Scientist: The target is a Staphylococcus BglG-family transcriptional antiterminator, the activator of the mannose operon: MNLIKIQTIRKRGAIMLVRHAKLIRLLLNNSNHYLSADEIASYLNVSNRTVRNDIKYINSEIINHLITSVKGKGYKLNHDHYDETELETLVHSFLTKENEKLMKLGYELLMYQKPNTIDQIESEFMITKTEAYDYLNRIKAWCASFDINVDVIKKKGVTVVGNEMNIRNAILHLNQLSNKEKTVEAFILNEIPQAHIKSICYIIKNRLEQHHLFTSDMRIQQLLIHLIIIIKRKKQVKIHG

The starting design is a 77-residue minibinder: MTKREALVLLFKGMGLTEDEAKEFYEAQKDGNEAMDKYIAIFSSDEDDFTDDEIIALADIFLQLVVDQKDYFDKKNQ

Predicted structure:
């Protein structure tokens, strides 16, 4: 049995978007039957025209003949022309890296209200303008569940407006943007030099022991995380009265 | 934000529910030295904290954890 390894090799210079990877993952998860354009469009939250254009692009520019189309049935992966393990690895690696960028952008917007221009997002994250708008729309939609408004204004860039309690709560839940593959604690702990973290942890343990309060390492970390957020959010928080 | 809002937010970060944080604030607002120190440090015009201020905040933070335990333990007697 000859496996077609060329199927899993991206064309040199072709750009795969997150929705392309999600489309392929959807077909991998439904490899035994056809999905209609309507089903794919609903899953990706795009139009049927976008789905058809994406499939055309995938088949011509990313992996030749990856997706079979049958009139009246829809779309399905072409099982004869790809290695399932290689395709799963490609898609997983791409989405993991993209989820990390998305989470990092969300973190910087919520913690620092930066970057505030599209050009800065493109250069800092090494992404296209189209990808930058896609990330911002996804962050905007996610932030709405916390009553945080992320406004994307062409030529002016990005604003973040919300009350402090909602912003801090959103920061603590940023792992939702990475599909829980990364934790936000790593980003937060990197805000303070390791020597200061050790000194703060020593103070916390020592003070609690002096008062005969037992606490877990997890509880100490939670206290430390909140303290760091408080410290780093000072510039954006003004106390009146 | 107001002083009250800042302290309620702080207490929720320490693990209190919103109702507990508001209750603790109201019970302590007129006599808790650690609360006063927190507000004084946080009300400065500087954008960043010094290393000494970071250490002081850690100590204040832990004193408030102790004060919360003492308050709620007495309430449950």
């Amino acid at each position: 049995m000859n496996l077609i390894k060329i199927q899993t090799i991206r064309k040199r210079g072709a750009i795969m978007l997150v929705r392309h990877a999600k489309l392929i993952r959807l077909l991998l998860n439904n490899s035994n039957h056809y999905l209609s354009a309507d089903e794919i469009a609903s899953y990706l939250n795009v139009s049927n025209r976008t789905v058809r254009n994406d499939i055309k692009y995938i088949n011509s520019e990313i992996i030749n003949h990856l997706i079979t189309s049958v009139k009246g049935k829809g779309y399905k992966l072409n099982h004869d022309h790809y290695d399932e393990t290689e395709l799963e690895t490609l898609v997983h690696s791409f989405l993991t890296k993209e989820n990390e960028k998305l989470m990092k952008l969300g973190y910087e917007l919520l913690m620092y209200q930066k970057p505030n221009t599209i050009d800065q997002i493109e250069s800092e994250f090494m992404i296209t303008k189209t990808e930058a708008y896609d990330y911002l729309n996804r962050i905007k939609a996610w932030c709405a569940s916390f009553d945080i408004n992320v406004d994307v204004i062409k030529k002016k860039g990005v604003t973040v407006v919300g009350n402090e309690m909602n912003i801090r709560n959103a920061i603590l839940h940023l792992n939702q943007l990475s599909n829980k593959e990364k934790t936000v604690e790593a980003f937060i702990l990197n805000e303070i030099p390791q020597a200061h973290i050790k000194s703060i942890c020593y103070i916390i343990k020592n003070r609690l022991e002096q008062h005969h309060l037992f606490t877990s390492d997890m509880r100490i970390q939670q206290l430390l995380i909140h303290l760091i957020i408080i410290i780093k959010r000072k510039k954006q928080v003004k106390i009146h009265g | 934000m107001t002083k009250r809002e800042a302290l309620v937010l702080l207490f929720k970060g320490m693990g209190l529910t919103e109702d507990e944080a508001k209750e603790f604030y109201e019970a302590q607002k007129d006599g808790n030295e650690a609360m006063d120190k927190y507000i004084a440090i946080f009300s400065s015009d500087e954008d960043d904290f010094t290393d000494d201020e970071i250490i002081a905040l850690a100590d204040i933070f832990l004193q408030l954890v102790v004060d919360q335990k003492d308050y709620f333990d007495k309430k449950n007697q």

What does the site look like?

Colleague: Every structure and binding outcome here is computed, not measured. Residues numbered above 160 are the target's, and the others we discuss are the binder's. Binder helix 4 lies along a hydrophobic surface that includes Ile200, Ile203, Ile204 and Leu208. The preceding loop meets Lys234 and Lys235, helix 3 touches Ile230 and Ile239, and helix 1 reaches Met165.

Scientist: Does Asp48Glu make a better binder than the start?

Colleague: Yes, it is predicted to bind better and becomes the baseline. Either loop residue only grazes Lys234, so direct contacts don't explain the gain. Elsewhere, Ile39 picks up Ile239 and Leu57 picks up Leu227, while Tyr38 leaves Ile230.

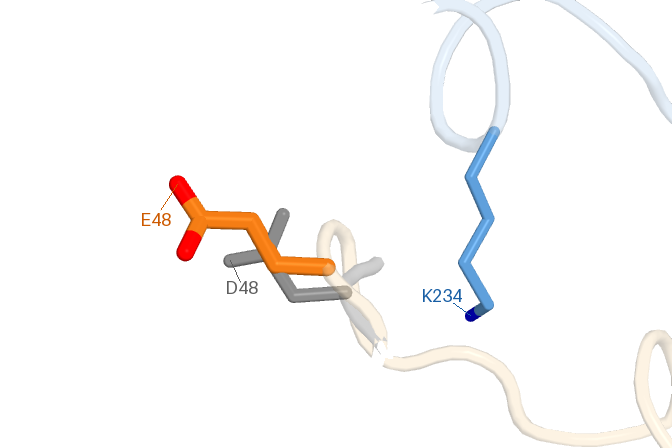
Asp48Glu near Lys234, with the old side chain gray, the new one orange and target residues blue. Throughout, dashed lines are the polar contacts of just the one model drawn; the text follows the consensus of the predictions, so the two can differ.

Scientist: Give me a call on Glu46Tyr with Leu57Arg: keep, cut or indifferent?

Colleague: Cut; predicted binding worsens greatly. Tyr46 preserves the loop's backbone hydrogen bond to Lys234. On helix 4, Arg57 trades Leu227 for Ile231 and brings a positive charge close to Lys234. Repulsion is a plausible cause, though neither substitution is isolated.

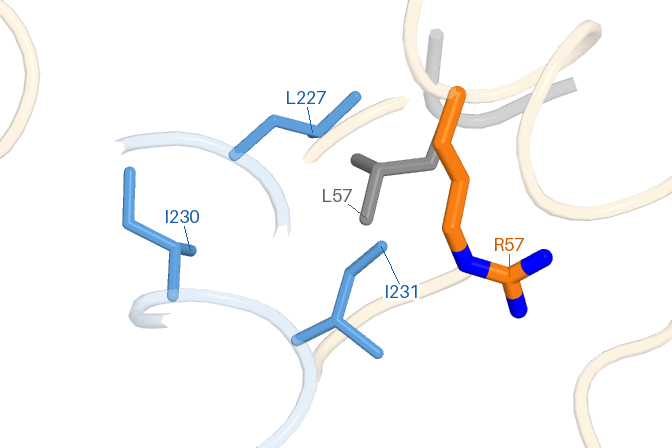
Leu57Arg beside target Leu227, Ile230 and Ile231.

Scientist: Should I expect Phe49Ile to boost binding?

Colleague: No, expect a decline. Both side chains rest against Ile231 and Lys234, but the surrounding loop's contacts change, and Asp47 loses its salt bridge to Lys235. Isoleucine's branching near the backbone may suit this loop poorly.

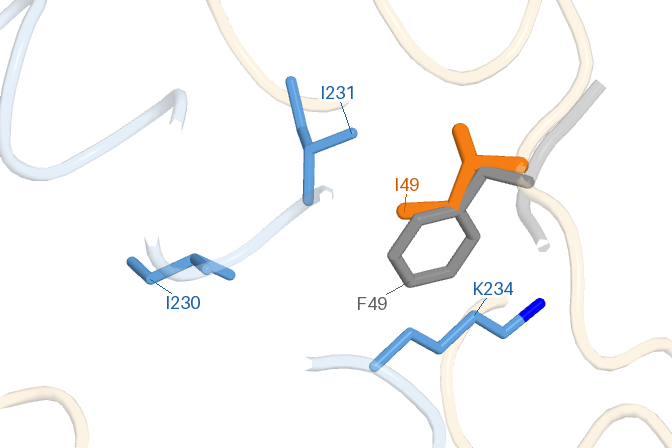
Phe49Ile beside target Ile230, Ile231 and Lys234.

Scientist: Does the design with Lys3Arg, Lys12Ser and Glu46Asp retain less affinity than the baseline?

Colleague: No, its predicted affinity is about the same, so the baseline stands. On helix 1, position 3 stays peripheral and Ser12 largely lets go of Met165. Asp46 keeps the bond to Lys234, which comes from the backbone.

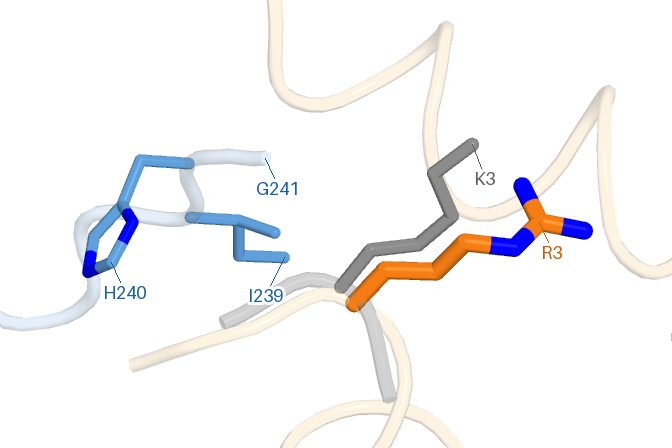
Lys3Arg near target Ile239, His240 and Gly241.

Scientist: Evaluate Asp47Tyr: better, worse or equivalent?

Colleague: A far worse binder in the prediction. Asp47 lies against Lys235 and pairs with its charge, whereas tyrosine merely brushes Lys234, and the binder shifts. The acid may help hold this loop against the lysines.

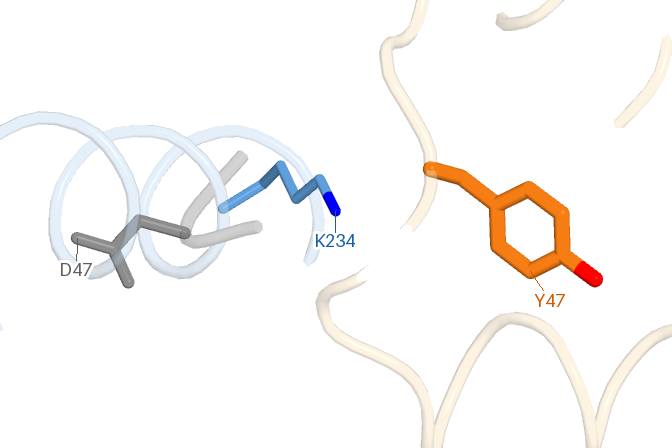
Asp47Tyr near target Lys234, with the old binder overlaid on the new pose.

Scientist: Do Gly13Tyr, Phe42Trp and Val66Ser together make a better binder?

Colleague: No, a much poorer one is predicted. Tyr13 on helix 1 replaces a backbone bond to His226 with packing against Leu172, Gln222 and His226. Trp42 on helix 3 leaves Lys234 and Ile239 for the area around Arg168, and Ser66 on helix 4 loses His211. The binder moves, so the added bulk may be displacing it.

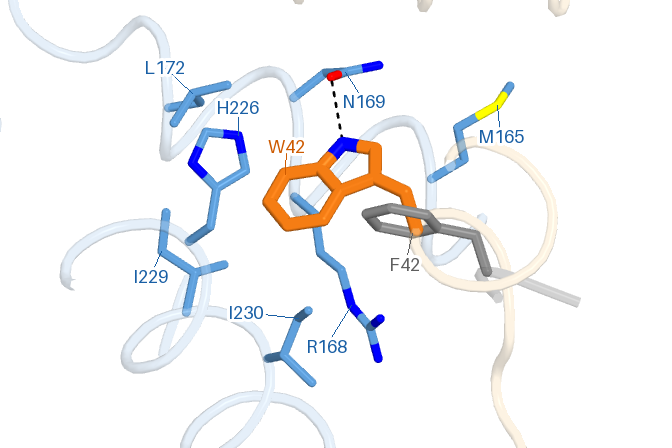
Phe42Trp among target Arg168, Asn169, Leu172, His226 and Ile230, with the old binder overlaid on the new pose.

Scientist: What's the call on Phe42Met with Leu62Ala?

Colleague: Keep; computed binding improves, making this the baseline. Met42 holds Ile230 and Ile239 but releases Lys234. Ala62 on helix 4 holds Ile204 and Arg207 while Val65 takes over Leu208. Ile54 and Ala58 also gain packing, so a smaller residue may let the helix settle, though either substitution could be responsible. The Asp47 salt bridge disappears, suggesting it isn't indispensable.

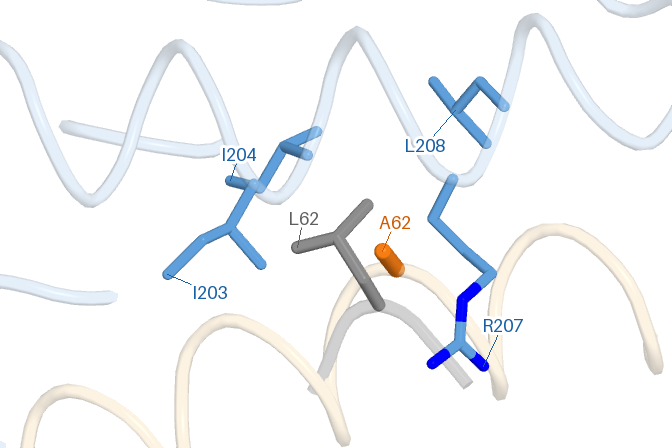
Leu62Ala facing target Ile203, Ile204, Arg207 and Leu208.

Scientist: Is a boost likely from Glu46Lys, Ala58Phe and Gln63Trp?

Colleague: No, expect a steep decline. Phe58 leaves Ile203 and reaches Ile204, Leu224 and Leu227, while Ile54 loses Ile200. Trp63 exchanges a hydrogen bond to Arg207 for packing there and on His211. Lys46 keeps its backbone bond but adds positive charge near Lys234. Crowding or repulsion could outweigh the new contacts.

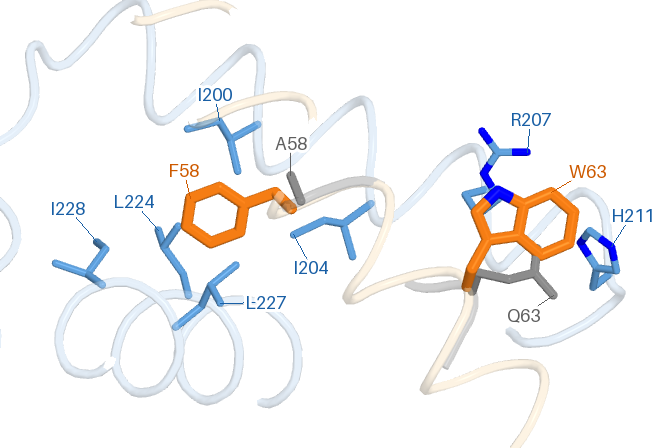
Ala58Phe and Gln63Trp with target Ile200, Ile204, Arg207, His211, Leu224 and Leu227.

Scientist: Is less affinity retained with Lys12Val, Phe49Pro and Ile55Phe?

Colleague: No, this design is predicted to hold more and becomes the baseline. On helix 4, Ile55 touches only Ile203, whereas Phe55 also covers His196, Ser199 and Ile200. Pro49 keeps Ile231 and Lys234, and Val12 hardly reaches Met165. The broad ring may fill the surface better and proline may steady the loop, but their effects aren't separated.

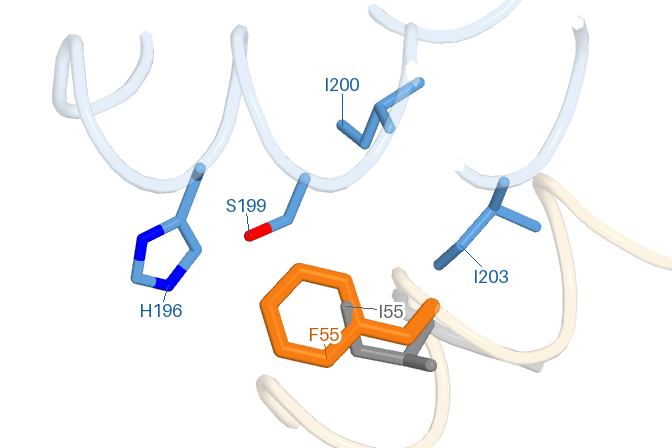
Ile55Phe against target His196, Ser199, Ile200 and Ile203.

Scientist: How do you rate Met42Trp, Glu48Trp and Ala62Met together?

Colleague: A worse binder, as modelled. Trp42 adds Ile231 and Ile239, and Met62 adds Leu223. Trp48 gains Ile192 and Ile231 but forfeits the salt bridge that Glu48 makes with Lys232 in this baseline. The lost charge pair or the extra bulk may be the cost.

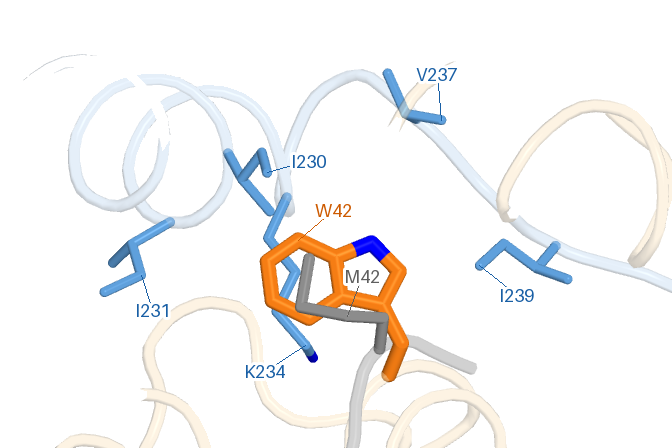
Met42Trp among target Ile230, Ile231, Lys234 and Ile239.

Scientist: Is the version with Leu9His, Phe55Val and Ala62Gln a better binder?

Colleague: No, it is predicted to be far poorer. His9 on helix 1 keeps Met165 but loses Glu164 and Arg168. Val55 scarcely reaches the surface the ring covers, and Gln62 loses Ile204 while bringing a polar amide to a largely hydrophobic patch. Any of these could contribute.

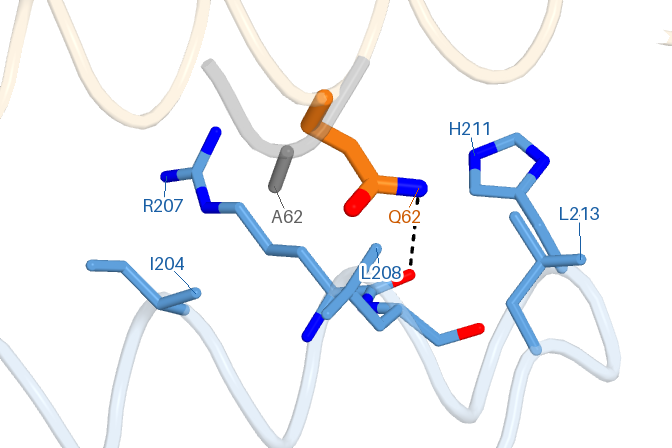
Ala62Gln near target Ile204, Arg207, Leu208 and His211.

Scientist: Keep, cut or indifferent on Gln63Leu?

Colleague: Indifferent; predicted binding is flat, so Gln63 stays. Leucine lies against Arg207 instead of hydrogen bonding to it. Either that bond adds little or the packing compensates.

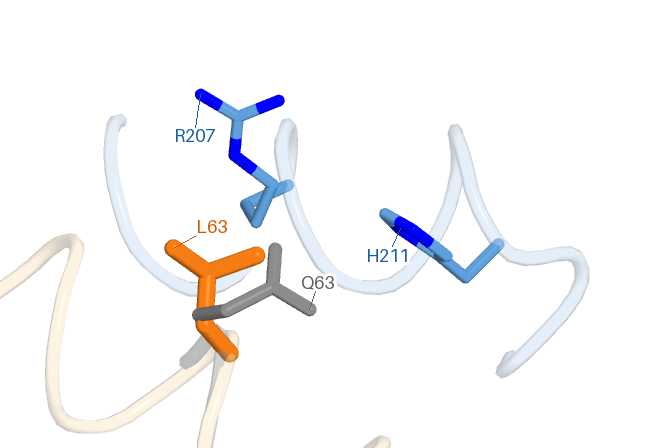
Gln63Leu beside target Arg207 and His211.

Scientist: Should Met14Asp with Ile54Arg strengthen binding?

Colleague: No, a decline is expected. Asp14 on helix 1 swaps a backbone bond to Arg219 for a salt bridge. Arg54 on helix 4 keeps Ile200 but loses Ile231. Placing a charge among isoleucines may cost more than the bridge returns, although Asp14 could also be unfavorable.

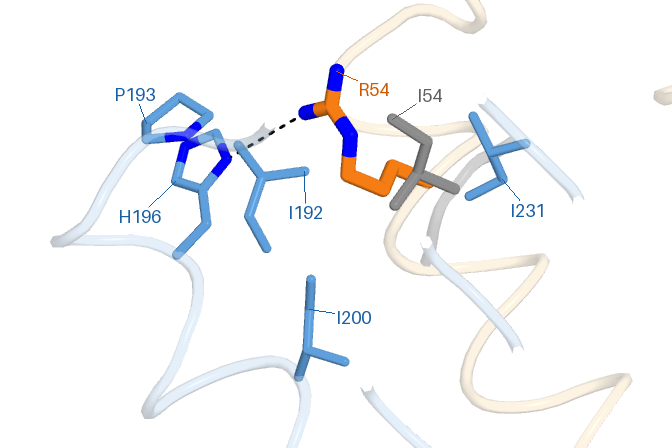
Ile54Arg near target His196, Ile200 and Ile231.

Scientist: Does combining Lys3Ala, Met14Leu and Phe61Met leave less affinity?

Colleague: No, computed affinity is about level, and the baseline stays. Ala3 gives up Gly241, while Leu14 preserves the backbone bond to Arg219. Met61 on helix 4 keeps Leu227 and trades Ile230 for Leu223, so another hydrophobic residue seems acceptable there.

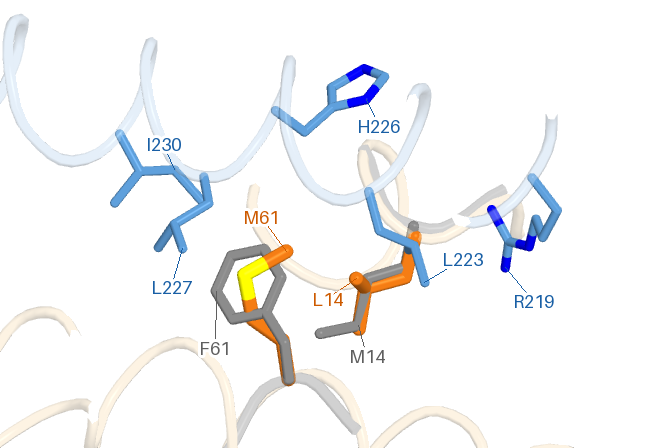
Phe61Met and Met14Leu with target Arg219, Leu223, His226, Leu227 and Ile230.

Scientist: Evaluate Lys69Ser against the baseline.

Colleague: Equivalent in predicted binding, so Lys69 remains. Both residues touch Leu213 from helix 4, suggesting that the charge matters little.

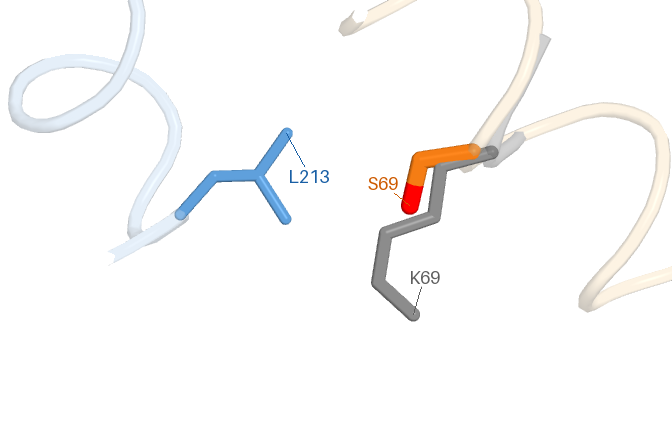
Lys69Ser beside target Leu213.

Scientist: Does Leu9His with Ile54Val give a better binder?

Colleague: No, it is predicted to be on par and isn't carried forward. Val54 retains Ile200 and Ile231, while His9 again loses Glu164 and Arg168. That tolerance points to Phe55Val, Ala62Gln or both as the likelier cause of the earlier large drop.

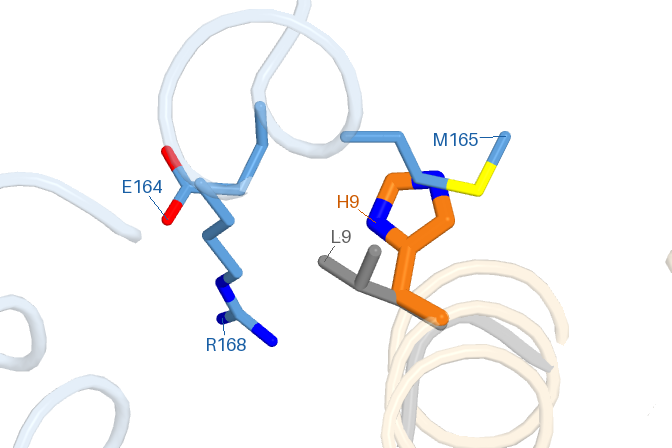
Leu9His near target Glu164, Met165 and Arg168.

Scientist: Which design is best overall?

Colleague: The one carrying Lys12Val, Phe42Met, Asp48Glu, Phe49Pro, Ile55Phe and Leu62Ala. It has a confidently modelled interface and is predicted to bind far better than the start: MTKREALVLLFVGMGLTEDEAKEFYEAQKDGNEAMDKYIAIMSSDEDEPTDDEIFALADIFAQLVVDQKDYFDKKNQ

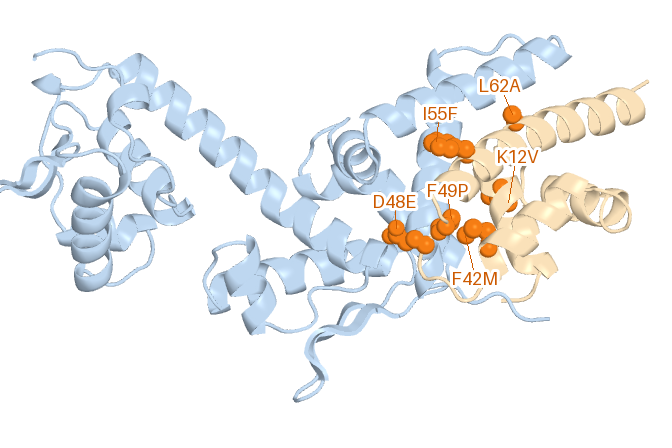
The whole final complex, with the target pale blue, the binder pale orange and side chains that differ from the start as orange spheres.

Scientist: What does this target want from a binder?

Colleague: The predictions favor a hydrophobic face on helix 4, sized to fit the surface. That means isoleucine or valine at 54, phenylalanine at 55, leucine at 57, phenylalanine or methionine at 61, and small alanines at 58 and 62. They also favor methionine at 42 against Ile230, and an acidic loop in which Asp47 and Glu48 pair with Lys235 and Lys232, followed by proline at 49. Binder positions 3, 9, 12 and 69 appear tolerant.

The predictions disfavor tyrosine at 47 and isoleucine at 49. They also argue against arginine at 54 or 57, tryptophan at 42, and bulk at 58 or 62. Those warnings, like most of the preferences, are inferred from grouped substitutions. Larger side chains often add contacts in designs whose predicted binding falls, so fit appears to matter more than reach.